# Substitutions in an antibody Fv against acylphosphatase

The target is acylphosphatase from Actinomycetes: MSTVHVHVIVRGRVQGVGFRWFTQSAAESLGVAGTVRNCADGTVKAELEGPEEDVDSVVAMLHRGPGMSRVDGVETMPAAVTGMSGFRVTG

The starting Fv, with VH and VL each numbered sequentially: VH: DVHLQESGPGLVKPSQSLSLTCYVTGYSISEGGIWTWIRQFPGNKLEWMGYIISDIFDAYNPSLKNRISITRDTSKNQFFLKLNSVTAEDTASYYCAALMTEPKKKTAYWGQGTTLTVSS VL: QIVLTQSPAIMSASPGEKVTLTCSASSTVSSRKFYWYQQKPGSSPKLWIYSLSNLASGVPARFSGSGSGTSYSLTISSLEAEDGASYFCHQFPIDQSTFGGGTKLEIK

This is the structural model for those sequences.
């Protein structure tokens, strides 16, 4: 199974609605490492690293998001694998 | 080791609700995994019914939408299936299953199955 | 929704033969979300091949999985008597999943 790392940008009404907790729970439940944070521009940004199918599954869950969110878009950009472990909320 | 075991009534009358329990030992259901119900009809056809991931995500077979729910109780380390308005077409063997993702492998655990008959 | 079709429903083969079981999807599926299960009579299904081509723990090396797009296969390079079972293909995107109808492999 190939390991991938993606940068993720989530746009919409995604801050103040439990999005970071949702992302952490999704990643931990699927064994995906990385980080998530709120950004000053109103987006949520994440780093996801793990098996490609599991990273894809986390990304698919982000398109739905927690019940109080409105997700207008999810962008992913490939990046080099860095050997992340665990999942953290960083901001 | 992880072990799953189904428990339920065996027989249900048409129009009633089916309730099944999956007892999980050897792993805390709060720590991850995909917690799934699958049924197998007479004639051996398999049908996934749905699953939950923690308390944040669920997915259900569209053919069962509106009459199925899957829930959990982490204090008992159990998860549940409820299927409303059953008919004879719901007669099947019912399995609970878990898919666990580890960094370099996937492992699946299945219960032994429990047969449900819908009959008046 | 994606339909997985396995043909034939019943197949017979002798020990030592190469056996290929096929599974066709009604539209393109992700090969990394493609799985196979083995089930013997009286037992629950077991995960056999995951993420297209990875053998589950304890699965003999004579088994392999392959495919892409709409066409997938499980191959047994040299059949053993113990391989008699039903085999089900399974695709598992995060928001739904489907099983094929299965192929019962009978040992002559």
């Amino acid at each position: 199974m190939s390991t991938v790392h993606v940068h993720v940008i989530v746009r919409g009404r995604v801050q103040g609605v439990g999005f970071r907790w949702f992302t952490q729970s999704a990643a931990e439940s699927l064994g995906v490492a990385g980080t998530v944070r709120n950004c000053a521009d109103g987006t949520v940004k994440a780093e996801l690293e793990g098996p490609e199918e599991d990273v894809d599954s986390v990304v698919a869950m982000l398109h739905r998001g927690p019940g109080m969110s409105r997700v207008d878009g999810v962008e992913t950009m490939p990046a080099a694998v860095t050997g992340m472990s665990g999942f953290r909320v960083t901001g | 080791d992880v072990h799953l075991q189904e428990s339920g009534p065996g027989l249900v009358k048409p129009s009633q609700s089916l309730s099944l329990t999956c007892y999980v030992t050897g792993y805390s259901i709060s720590e991850g995994g995909i917690w799934t119900w699958i049924r197998q009809f007479p004639g051996n056809k398999l049908e996934w019914m749905g699953y939950i991931i923690s308390d944040i995500f669920d997915a259900y077979n569209p053919s069962l939408k509106n009459r199925i729910s899957i829930t959990r109780d982490t204090s008992k380390n159990q998860f549940f299936l409820k299927l409303n308005s059953v008919t004879a077409e719901d007669t099947a063997s019912y399995y609970c299953a878990a898919l666990m993702t580890e960094p370099k492998k996937k492992t699946a655990y299945w219960g032994q199955g429990t047969t449900l008959t819908v009959s008046s | 929704q994606i339909v997985l079709t396995q043909s034939p429903a019943i197949m017979s083969a002798s020990p030592g033969e190469k056996v290929t079981l096929t599974c066709s999807a009604s539209s393109t599926v992700s090969s990394r979300k493609f799985y196979w299960y083995q089930q013997k009579p009286g037992s629950s299904p077991k995960l056999w091949i995951y993420s297209l081509s990875n053998l589950a723990s304890g699965v003999p090396a004579r088994f392999s999985g392959s495919g892409s797009g709409t066409s997938y296969s499980l191959t047994i390079s040299s059949l053993e008597a113990e391989d008699g079972a039903s085999y089900f293909c399974h695709q598992f995107p995060i928001d739904q999943s489907t099983f094929g109808g299965g192929t019962k492999l009978e040992i002559k």

All structures and binding outcomes here are computed predictions, not measurements.

## Step 1: VH G32V + VH I56V

VH G32 grazes target S29, and VH I56 rests against target F22, S25 and A26. The modelled interaction gets weaker, so the starting design remains the running best.

VH V32 reaches target E28 and S29, but VH V56 shifts to W21 and F22. Valine may be too short to cover the same stretch of target helix, though neither substitution is tested alone.

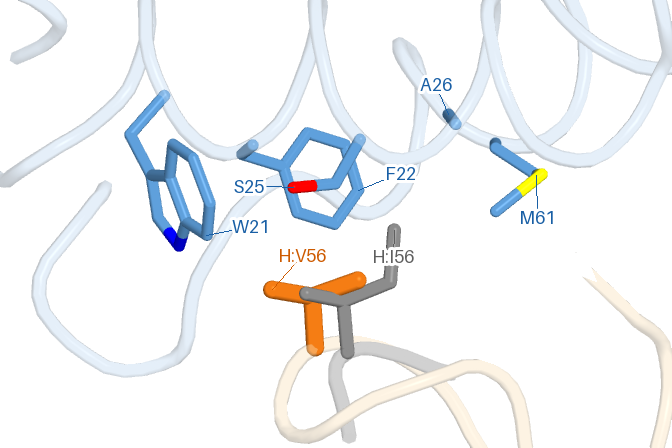
VH I56V near target W21, F22, S25 and A26, with the old side chain gray, the new one orange and target residues blue. In every panel, a dashed line is a polar contact in that particular model; a bond that most other predictions lack is treated as absent in the text.

## Step 2: VH E31K + VH F57V

VH E31 lightly touches target E28, while VH F57 in CDR-H2 lies against target M61 and R64. The pair is predicted to impair binding and is dropped.

VH K31 forms no salt bridge with target E28. VH V57 contacts target F22 and M61, and VH D58 loses its salt bridge to R64. A large ring at VH 57 may help position the loop.

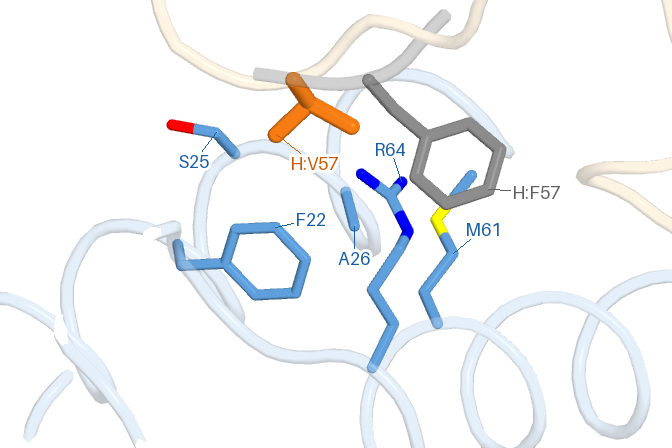
VH F57V with target F22, M61 and R64.

## Step 3: VH G33F + VH D58H

VH G33 shares a backbone hydrogen bond with target S29. VH D58 holds target R64 through its backbone and a salt bridge. The predicted effect is strongly negative, and the running best stands.

No reliable pose emerges. One possibility is that phenylalanine cannot fit where glycine lets the backbones meet.

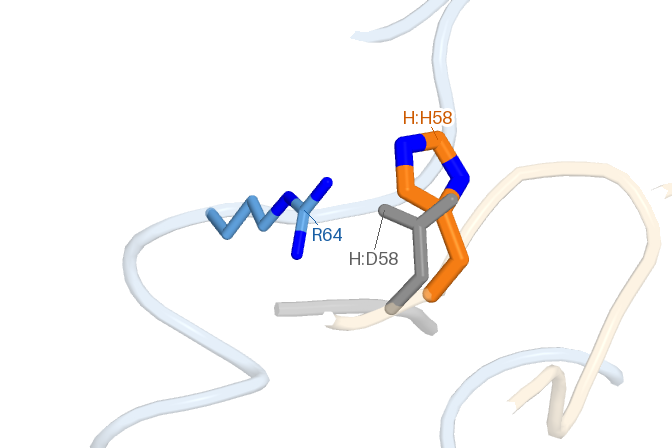
VH D58H with target R64.

## Step 4: VH G33A + VH F57I

VH G33 bonds to the backbone of target S29, and VH F57 covers target M61 and R64. This variant is predicted to bind more weakly and is set aside.

VH A33 loses the hydrogen bond, suggesting that even a methyl group intrudes. VH I57 leaves target R64 and takes over S25 and A26 from VH I56, a rearrangement that could also contribute.

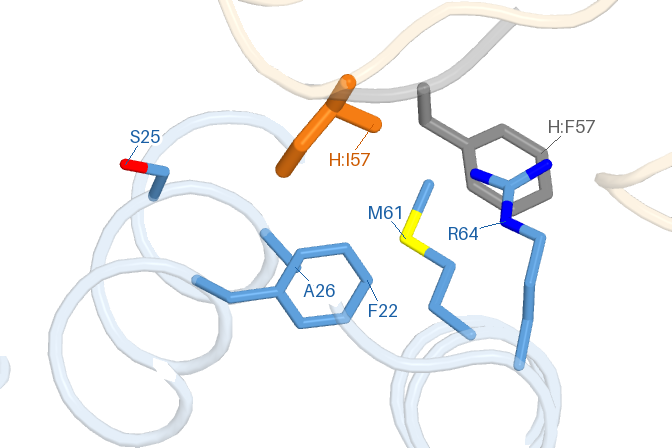
VH F57I with target F22, S25, A26, M61 and R64.

## Step 5: VH D58S + VL R32M

VH D58 pairs with target R64, and VL R32 skims target E53. Predicted binding is about the same, and neither substitution is kept.

VH S58 gives up the salt bridge but retains the backbone hydrogen bond. VL M32 lies along target E52, E53 and D56. Either the bridge is dispensable or the new contacts offset its loss.

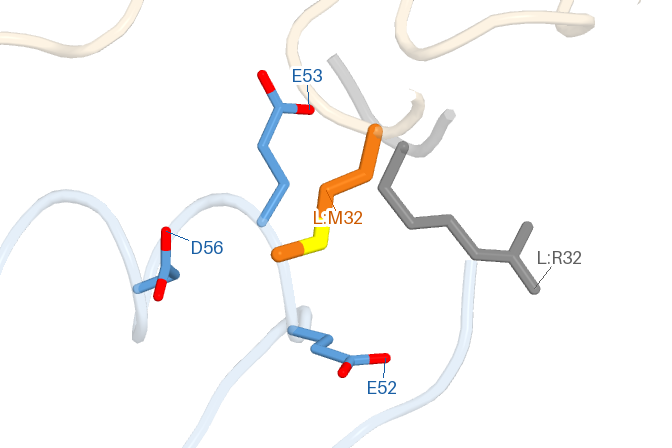
VL R32M with target E52, E53 and D56.

## Step 6: VH F57W + VH E102G

VH F57 sits on target M61 and R64, while VH E102 in CDR-H3 has no lasting contact. The modelled interaction gets stronger, and this becomes the running best.

VH W57 keeps those partners and adds target F22, and VH G102 brushes target P51. The larger ring may help, as may removing a negative charge near an acidic surface.

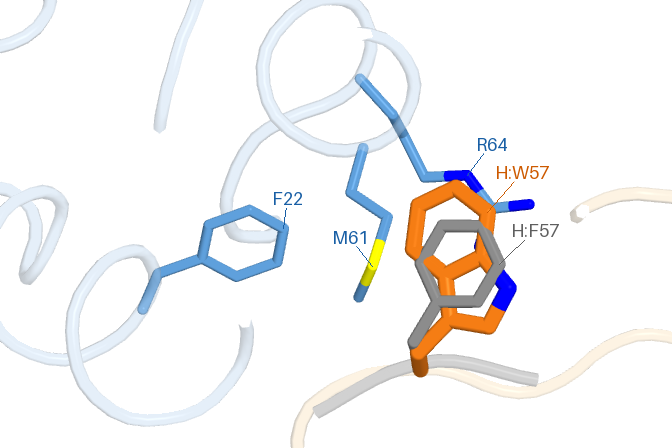
VH F57W with target F22, M61 and R64.

## Step 7: VL R32W + VL S51T

In the running best, VL R32 forms a salt bridge with target E52, and VL S51 hydrogen-bonds to target E53. The predicted effect is neutral, so the pair is not adopted.

VL W32 leans on target E52 and E53, perhaps compensating for the bridge. VL T51 preserves the hydroxyl and its bond, and also touches target M1.

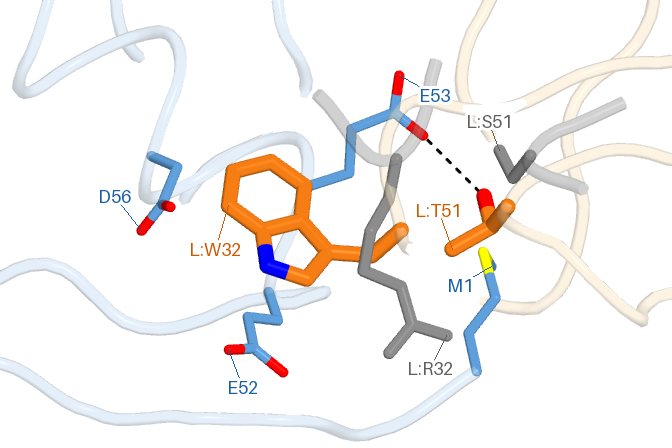
VL R32W + VL S51T with target M1, E52, E53 and D56.

## Step 8: VH G32A + VH T101Y

VH G32 makes marginal contact with target S29, as VH T101 does with target L30 and D54. The variant is predicted to bind much more weakly and is discarded.

VH A32 meets target E28, and VH Y101 presses on target S29 and L30. Meanwhile VL Y35 loses its hydrogen bond to target E53, suggesting that the added bulk shifts the whole Fv.

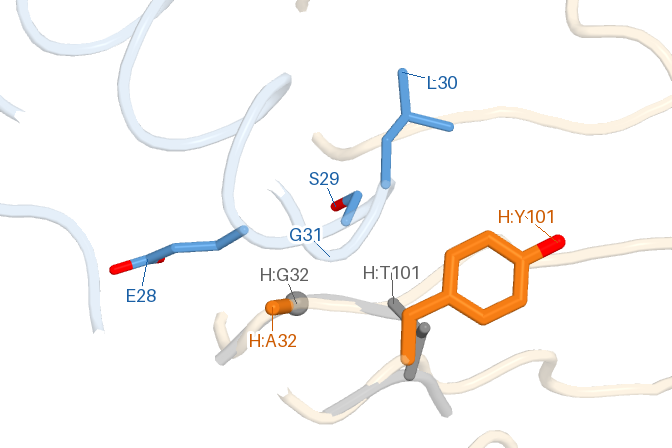
VH G32A + VH T101Y near target E28, S29 and L30, with the old binder overlaid on the new pose.

## Step 9: VH I34V + VH K106H

VH I34 contacts target L30. VH K106 lies against target E53 and forms a salt bridge with D54. The modelled interaction gets far weaker, leaving the running best unchanged.

The pose is too uncertain to interpret. Histidine, shorter and mostly uncharged, probably replaces lysine poorly beside these acids, and valine may reduce hydrophobic contact.

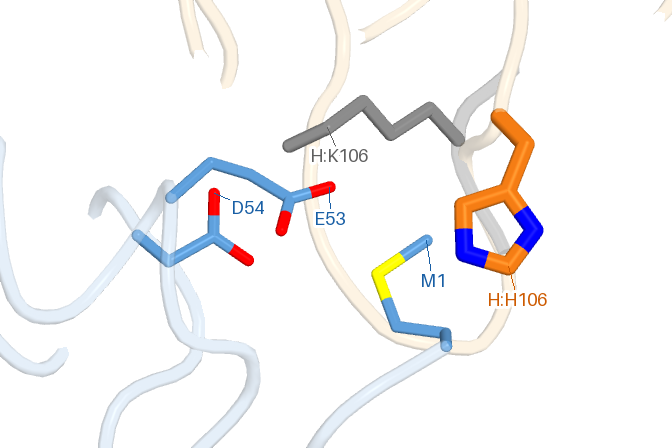
VH K106H with target M1, E53 and D54.

## Step 10: VH S54G + VL D95E

VH S54 just reaches target S29, and VL D95 in CDR-L3 has no stable partner on the target. The pair is predicted to improve binding and is carried forward.

VL E95 forms a salt bridge with target R64, plausibly because its extra methylene extends the reach. VH G54 makes no steady contact, while VH T101 gains a hydrogen bond to the backbone of target L30. Either substitution could contribute.

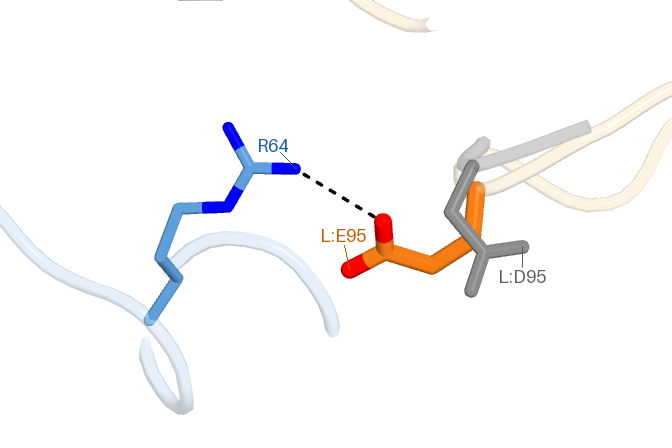
VL D95E with target R64.

## Step 11: VH I56V + VL K33N

VH I56 covers target F22, S25 and A26. VL K33 rests on target E53 and hydrogen-bonds to S57. The predicted effect is large and negative, and both substitutions are dropped.

VH V56 loses target A26, VL N33 disengages, and the bond from VL Y35 to target E53 disappears. The fall exceeds that in step 1, hinting that the long, positive lysine matters here.

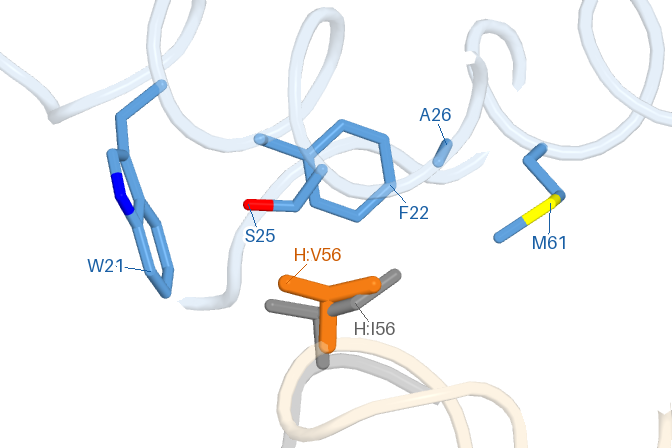
VH I56V with target F22, S25 and A26.

## Step 12: VH I34V + VH G102F

VH I34 sits against target L30, and VH G102 grazes target P51 and D54. These substitutions are predicted to impair binding and are not retained.

VH V34 scarcely reaches target L30, and VH F102 only brushes target M1. VH T101 trades its bond to the target L30 backbone for one to D54. Looser packing or a less flexible CDR-H3 could be responsible.

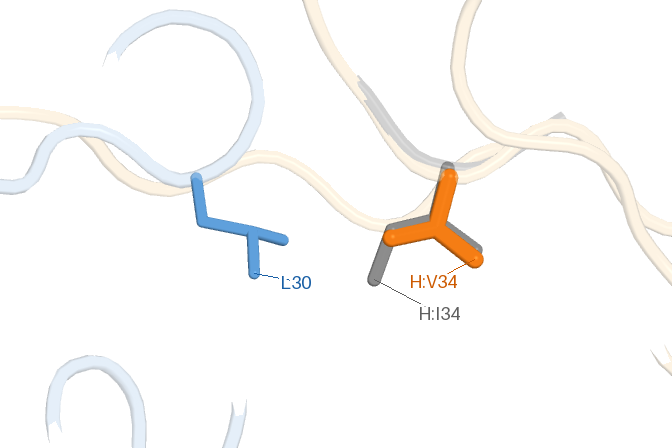
VH I34V with target L30.

## Step 13: VH W57F + VL I94V

VH W57 contacts target F22, M61 and R64, and VL I94 contacts target S57 and M61. The modelled interaction hardly changes, and the running best stays.

VH F57 keeps the same partners, while VL V94 exchanges target M61 for A60. Either aromatic seems adequate, which cautions against crediting step 6 to tryptophan alone.

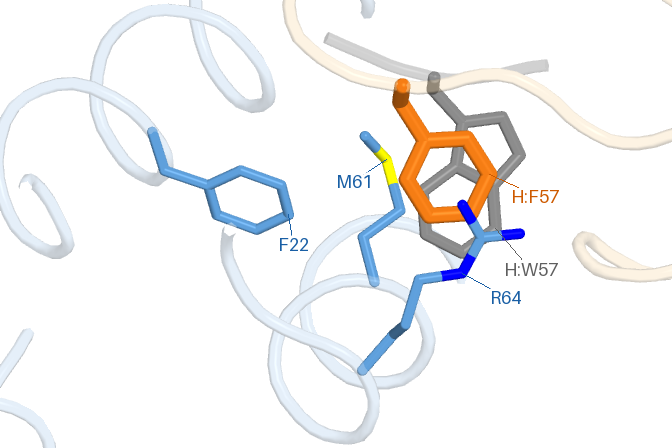
VH W57F with target F22, M61 and R64.

## Step 14: VH P103N + VH K104L

Both CDR-H3 residues skim target M1, and VH P103 also grazes target P51. The variant is predicted to bind more tightly and becomes the running best.

VH L104 settles against target S2 and P51. VH N103 touches little, but the VH G102 backbone now hydrogen-bonds to target L30 and D54. Leucine likely suits the nonpolar ring of target P51, and removing the loop's own proline may let its backbone adjust.

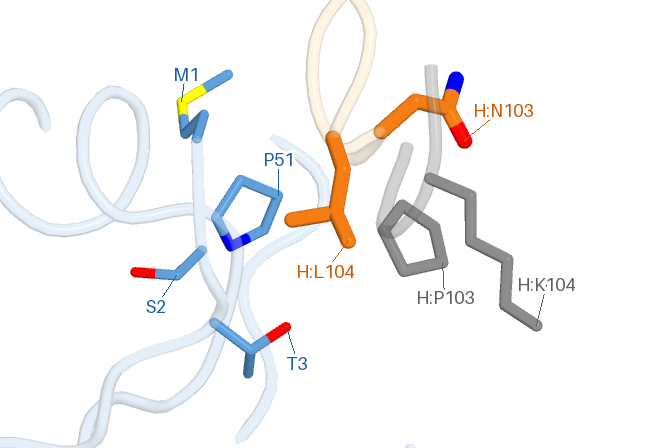
VH P103N + VH K104L with target M1, S2, T3 and P51.

## Step 15: VL Y35R + VL S51K

VL Y35 and VL S51 both hydrogen-bond to target E53. The pair is predicted to impair binding severely and is rejected.

VL R35 forms a salt bridge with target E53, but VL K51 hardly engages, and VH L104 loses target S2 and P51. Despite their complementary charge, the long side chains probably disturb a site that fits hydroxyls.

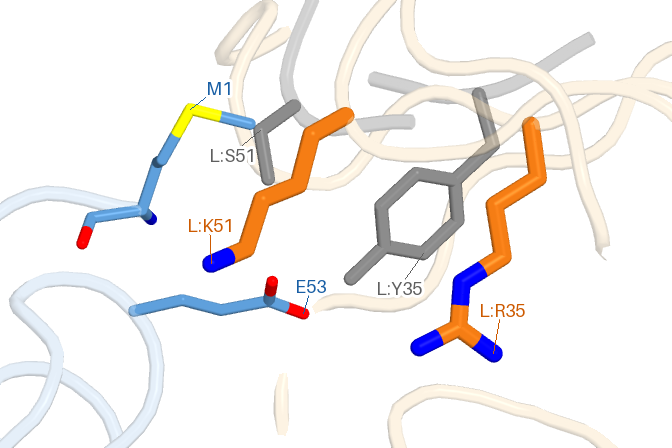
VL Y35R + VL S51K with target M1 and E53.

## The final design

The overall best comes from step 14 and carries VH S54G + F57W + E102G + P103N + K104L with VL D95E. It is predicted to bind far more tightly than the start.

Final sequence: VH: DVHLQESGPGLVKPSQSLSLTCYVTGYSISEGGIWTWIRQFPGNKLEWMGYIIGDIWDAYNPSLKNRISITRDTSKNQFFLKLNSVTAEDTASYYCAALMTGNLKKTAYWGQGTTLTVSS VL: QIVLTQSPAIMSASPGEKVTLTCSASSTVSSRKFYWYQQKPGSSPKLWIYSLSNLASGVPARFSGSGSGTSYSLTISSLEAEDGASYFCHQFPIEQSTFGGGTKLEIK

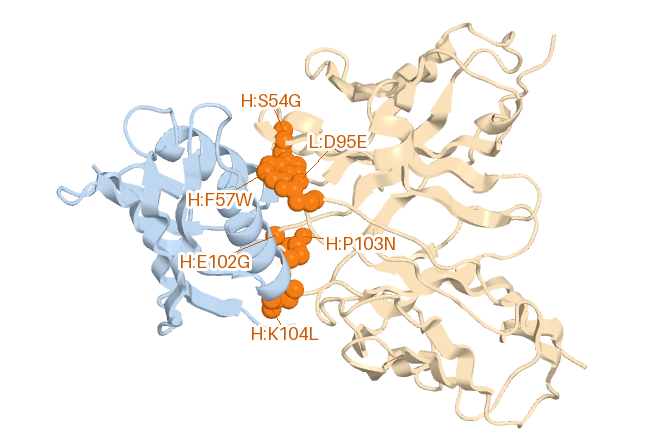
The final complex, with the target pale blue, the binder pale orange and side chains that differ from the start as orange spheres.

## What the predictions favor

On the target's helical face around F22, A26, L30 and M61, the predictions favor substantial hydrophobic side chains: isoleucine at VH 34 and 56, and an aromatic at VH 57. Glycine at VH 33 and 102 appears to allow close backbone hydrogen bonds, and leucine at VH 104 suits target P51.

Around target E53 and D54, they favor lysine at VH 106 and VL 33, with hydroxyls at VL 35 and 51. Glutamate at VL 95 reaches target R64, while VL 32 seems tolerant of change.

The predictions disfavor valine at VH 34, 56 or 57, added bulk at VH 32, 33, 101 or 102, and replacing both hydroxyls beside target E53 with positive charges. Because substitutions come in pairs, each single-position preference remains an inference.